This site on Bardet-Biedl syndrome 4 mixes greasy helical side chains with polar ones and an exposed loop. A nanobody must cover the hydrophobic surface without stranding the polar groups beside it. All structures and outcomes here are computed by a prediction model, not measured in an assay.

Target: LAWCIYYSWFLSFQVSSSPAATEPTKPRPKKAPELPLLERKNWLIYLLYVRRDYEECKAVIKEQLQESQGLCEYAVYVQALIFRLEGKIQESLELFQTCSILNPRSADNLKQVARSLFLLGKHKAAIEVYNEAAKLDEKDWEIS

Starting nanobody: EVQLVESGGGLVQAGGSLRLSCVASGISVRLSPLAWYRQPPGNERDWVATIVGALLTYADSVKGRFTVSRDNAKNTLYLQMNSLEPEDTATYYCWDARNDIWGQGTLVTVSS

Numbering is sequential along each chain, not by an antibody scheme. At the start, the binder's CDR1 and CDR2 cover the target helix bearing T98, I101 and L102, while framework, CDR2 and CDR3 residues surround the target's Q69–L71 loop. Each mutant is compared with the parent sequence, the best design so far, and substitutions are always in the binder.

## Mutant 1

The substitutions are L to Q at position 31, P to E at 33, G to A at 53 and Y to V at 58. L31 and P33 lie against the target helix around T98, G53 grazes it, and Y58's backbone bonds to target Q66. This is a much poorer predicted binder, with no reliable placement. A charge beside target I101 and L102 may be costly, but no substitution is isolated.

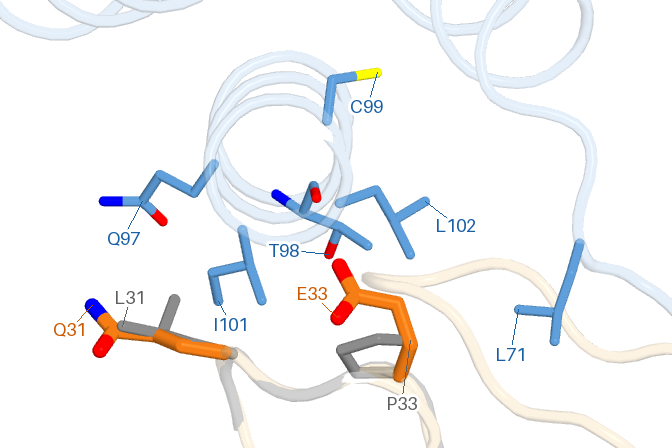
Substitutions at 31 and 33 on the parent's pose near target Q97, T98 and I101, with old side chains gray, new ones orange and target residues blue. Only one of the repeated predictions is pictured each time, with dashes for its possible hydrogen bonds; only those that persist from model to model count as bonds in the text.

## Mutant 2

In CDR2, we have G to Q at position 53 and T to N at 57. G53 skims target E94, L95 and T98; T57 contacts target L65 and G70. The pair is expected to help and enters the parent sequence. Q53 hydrogen-bonds to target Q97 and lies along T98 and I101, while N57 keeps only G70. The binder resettles with its V52 against target I101 and L102, and that hydrophobic cover may explain the gain.

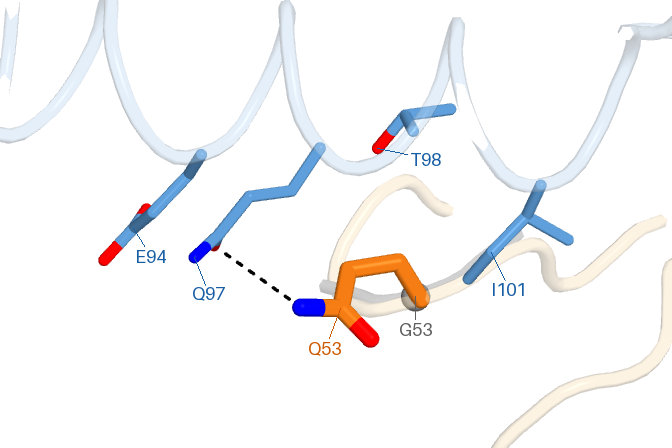
G to Q at 53, with target E94, Q97, T98 and I101.

## Mutant 3

Here it is T to Q at position 50 in CDR2 and R to I at 98 in CDR3. The old residues hydrogen-bond to the target backbone at Q69 and I101, respectively. The model finds binding far less likely. In a different pose, Q50 bonds to target L65's backbone and I98 touches target I101 and L102. Losing the two original bonds probably outweighs this.

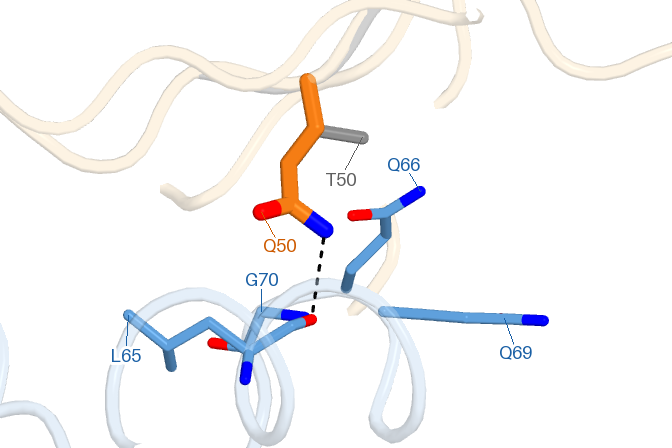
T to Q at 50, with target L65, Q66, Q69 and G70.

## Mutant 4

This mutant carries A to S at position 54 and D to N at 100. A54 brushes target T98; D100, in CDR3, has no lasting partner. The result is a better predicted binder and becomes the parent sequence. N100 meets target S8 and hydrogen-bonds to S12, and binder W95 gains target S8 and W9. With S54 still marginal, the neutral amide's reach to this additional helix is the likelier cause.

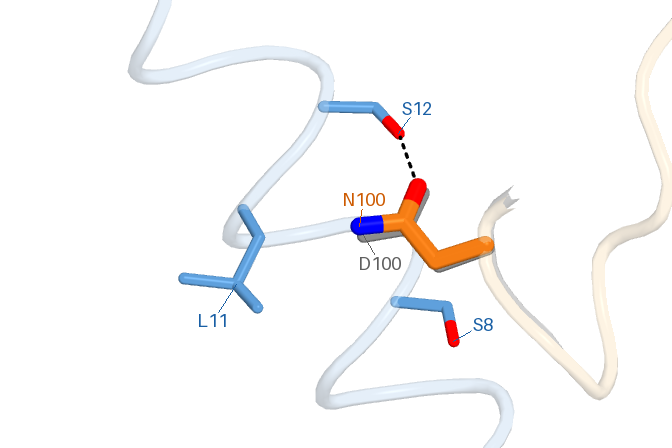
D to N at 100, with target S8, L11 and S12.

## Mutant 5

Next come R to L at position 30 in CDR1 and A to V at 59 in CDR2, which graze target I101 and Q66, respectively. Predicted binding is about unchanged, and the parent sequence stays. Both replacements remain peripheral, so their extra hydrophobicity probably buries little.

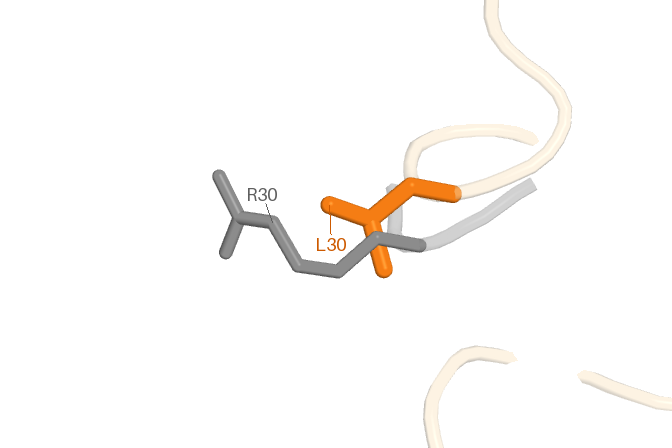
R to L at 30, with no target residue close enough to draw.

## Mutant 6

The substitutions are S to A at position 54 and Y to I at 58. S54 skims target E94 and T98, and Y58 bonds through its backbone to target Q66. The pair is computed to be neutral and is not kept. I58 preserves that bond, which needs no ring, and binder D60 adds contacts with Q66 to no evident benefit.

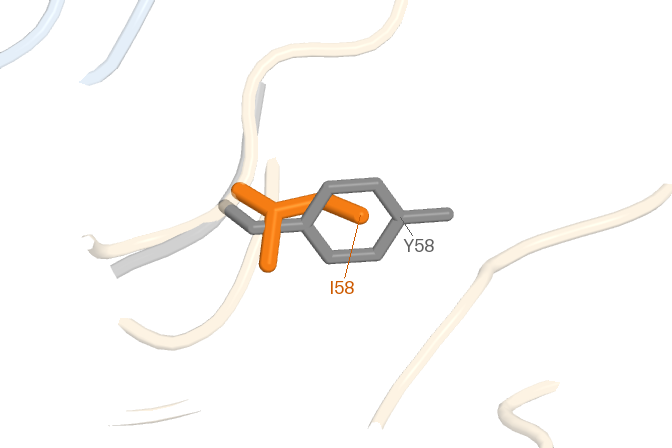
Y to I at 58, with no target residue close enough to draw.

## Mutant 7

Now T to I at position 50 accompanies Y to I at 58. T50 bonds to target Q69's backbone and touches G70; Y58 has its backbone bond to Q66. This is expected to be a far weaker binder, and the model cannot place it with confidence. Since I58 is tolerated in mutant 6, suspicion falls on I50, which is bulkier and lacks the hydroxyl.

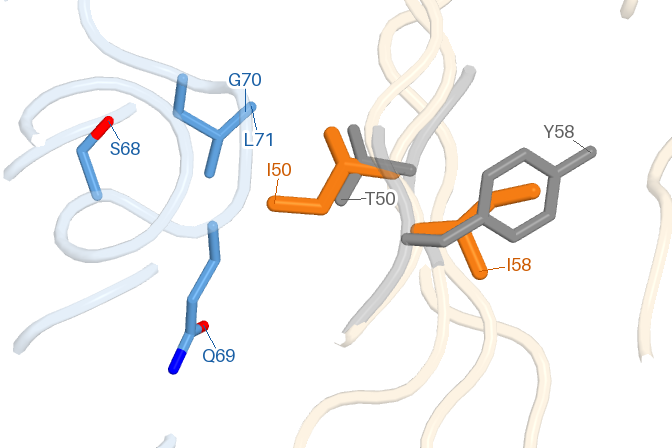
Isoleucines at 50 and 58 on the parent's pose, with target S68 through L71.

## Mutant 8

We take T to S at position 50 and L to F at 55. T50 holds the target loop, and L55 rests on target V76 and T98. The combination is computed to be strongly unfavorable. S50 keeps the bond to target Q69 but loses G70, while F55 adds target L65 and L95. Threonine's methyl may matter, or the ring may crowd its niche.

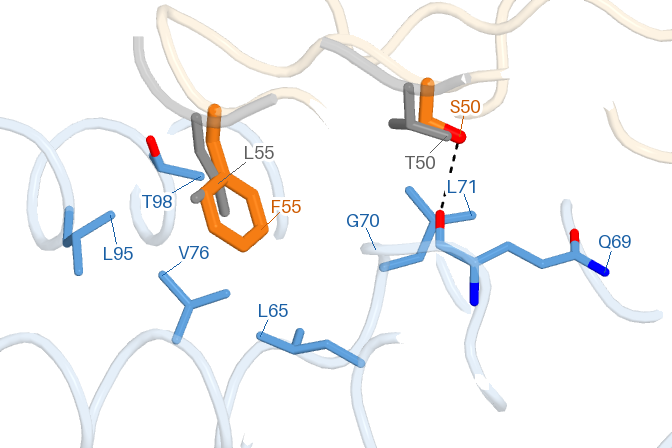
T to S at 50 and L to F at 55, with target L65, Q69, G70, V76 and L95.

## Mutant 9

CDR2 receives Q to G at position 53, S to A at 54, L to P at 56 and N to T at 57. Q53 bonds to target Q97, S54 skims E94, L56 has no regular partner, and N57 touches G70. Together they are expected to hurt badly. The binder slides: A54 reaches target E91, T57 reaches L65 and Q66, and binder V52 loses I101 and L102. That loss could be responsible, as could proline constraining the backbone.

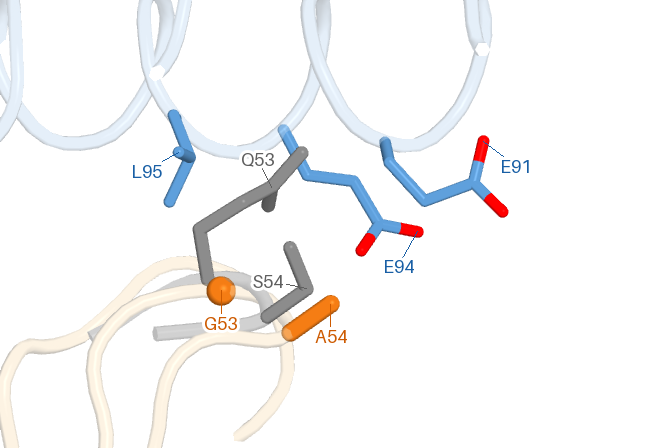
Q to G at 53 and S to A at 54, with target E91, E94 and L95.

## Mutant 10

This one pairs V to I at position 52 with Y to V at 58. V52 covers target T98, I101 and L102; Y58 has its backbone bond to Q66. Predicted binding holds level, so the parent sequence stands. I52 covers the same patch and adds a backbone bond to T98, and V58 retains its bond. Either branched side chain seems adequate at 52.

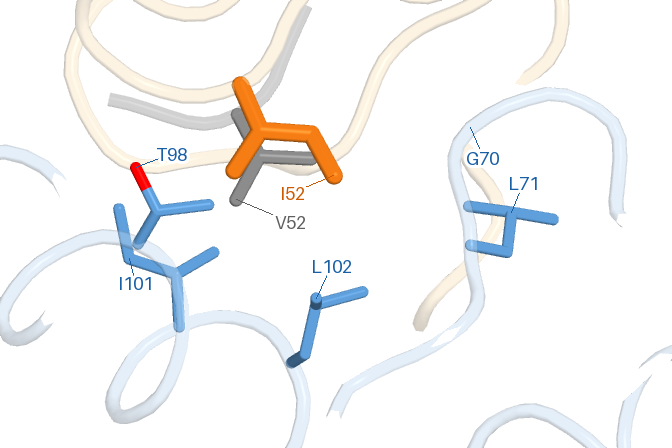
V to I at 52, with target T98, I101 and L102.

## Mutant 11

The substitutions are L to N at position 31 and Q to G at 53. L31 brushes target I101, while Q53 engages Q97, T98 and I101. The mutant is a poorer predicted binder. Both replacements make only glancing contact, and binder V52 again slips off target I101 and L102. In this background, glutamine may help hold the register.

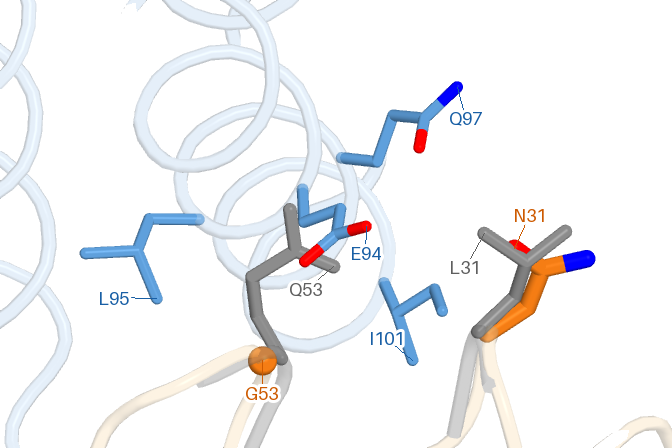
L to N at 31 and Q to G at 53, with target E94, L95, Q97 and I101.

## Mutant 12

Here we have S to T at position 54, marginally beside target E94, and L to Y at 55, against target V76 and T98. By the model, this mutant is less likely to bind. T54 stays marginal, and Y55 adds target L65 and L95 as phenylalanine does. Both aromatic mutants lose despite broader contact, suggesting excess bulk, though neither isolates it.

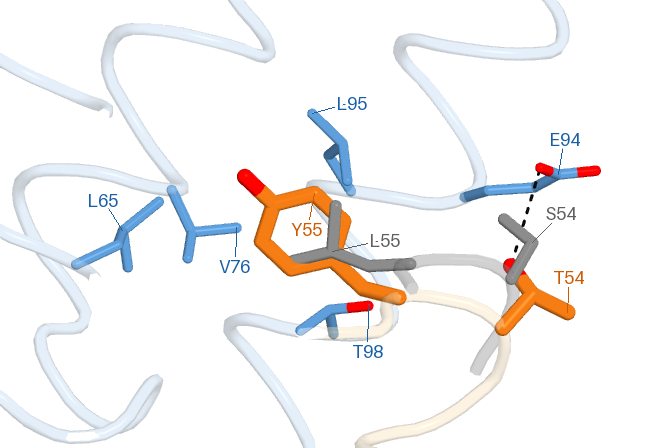
S to T at 54 and L to Y at 55, with target L65, V76, L95 and T98.

## Mutant 13

This mutant combines L to A at position 31, S to D at 54, A to P at 97 and R to N at 98. The first two residues are peripheral; A97 touches target L71 and bonds through its backbone to S8, and R98 bonds to target I101's backbone. The set is computed to be unfavorable. N98 keeps its bond, but P97 loses the one to S8, and binder W95 leaves target W9 and S12. Proline's missing amide hydrogen may be the cause, or D54 may be repelled by target E94.

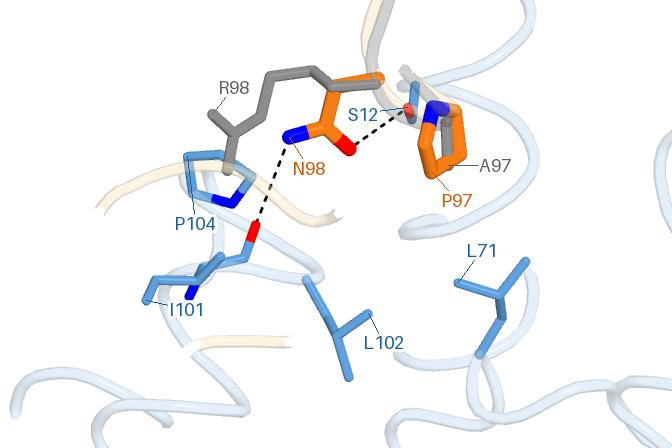
A to P at 97 and R to N at 98, with target S12, L71, I101 and P104.

## Mutant 14

The substitutions are P to A at position 33, Q to G at 53, L to I at 56 and A to G at 59. P33 contacts target I5 and I101, Q53 engages Q97, T98 and I101, L56 has no regular partner, and A59 grazes Q66. This is expected to be a stronger binder and becomes the parent sequence. The new residues touch little, but binder V52 gains a backbone bond to target T98, and S54 settles against E94. Unlike in mutants 9 and 11, V52 keeps its patch alongside G53, perhaps because the smaller A33 lets the helix approach.

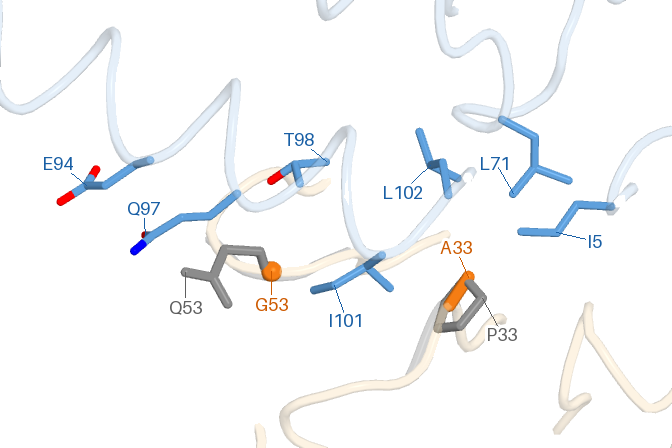
P to A at 33 and Q to G at 53, with target I5, Q97, T98, I101 and L102.

## Mutant 15

We take A to P at position 33 and N to I at 100. A33 skims target L71, I101 and L102; N100 bonds to target S12. The model makes this far less likely to bind. I100 finds no partner, P33 presses on target T98 and L102, and binder V52 loses its backbone bond along with I101 and L102. Both displacement by proline and the missing amide are plausible causes.

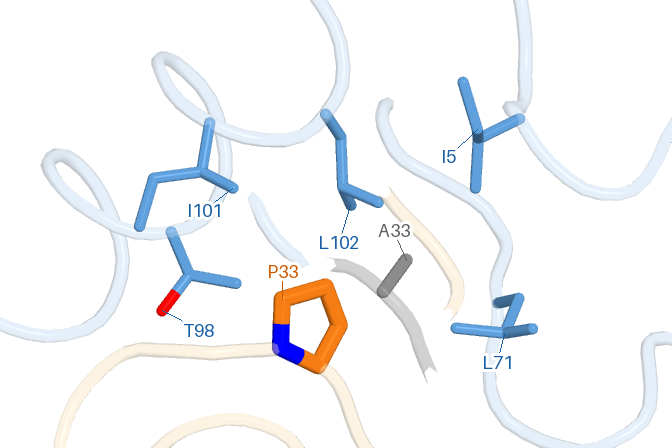
A to P at 33, with target T98, I101 and L102.

## Mutant 16

The substitutions are N to W at position 57, beside target G70, and Y to R at 58, backbone-bonded to target Q66. The outcome is a much poorer predicted binder. W57 spreads over target K62, L65, Q66 and G70, and R58 keeps the bond. However, binder T50 loses G70 and V52 loses its bond to T98, so the indole may lever CDR2 out of position.

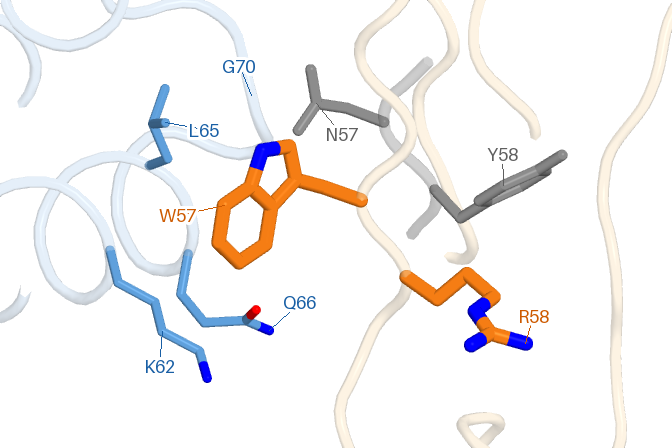
N to W at 57 and Y to R at 58, with target K62, L65, Q66 and G70.

## What the target wants

Mutant 14 is the best design, a far better predicted binder than the start, with a confidently modelled interface. It carries A33, S54, I56, N57, G59 and N100, with position 53 back at glycine.

Final nanobody: EVQLVESGGGLVQAGGSLRLSCVASGISVRLSALAWYRQPPGNERDWVATIVGSLINYGDSVKGRFTVSRDNAKNTLYLQMNSLEPEDTATYYCWDARNNIWGQGTLVTVSS

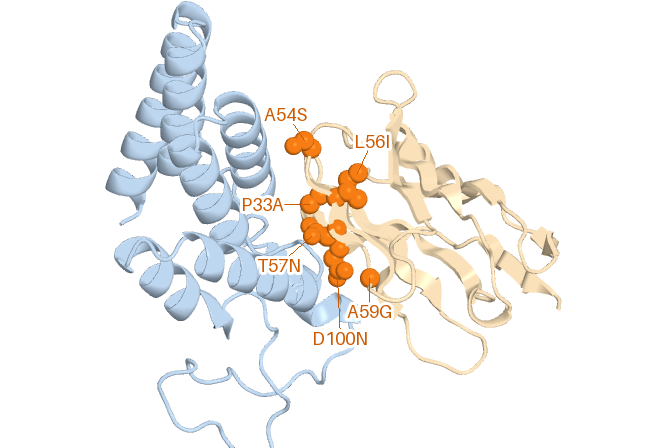
The final complex, target pale blue and binder pale orange, with side chains that differ from the start as orange spheres.

The predictions favor threonine at binder position 50, bonded to target Q69's backbone, with framework Y37 and W47 also holding Q69. They favor valine or isoleucine at 52 over target T98, I101 and L102, leucine at 55 against target V76 and L95, and a modest side chain at 57. In CDR3, binder W95 covers target W9 and L71, and asparagine at 100 reaches target S12. Glycine at 53 does well in the design with alanine at 33, while 58 works through its backbone and accepts isoleucine or valine.

Because substitutions come in groups, the cautions are inferences: the predictions disfavor replacing T50, putting aromatics at 55 or 57, and introducing glutamate at 33 or proline at 56 or 97. Extra contact seems worth little if it pulls V52 off its hydrophobic patch.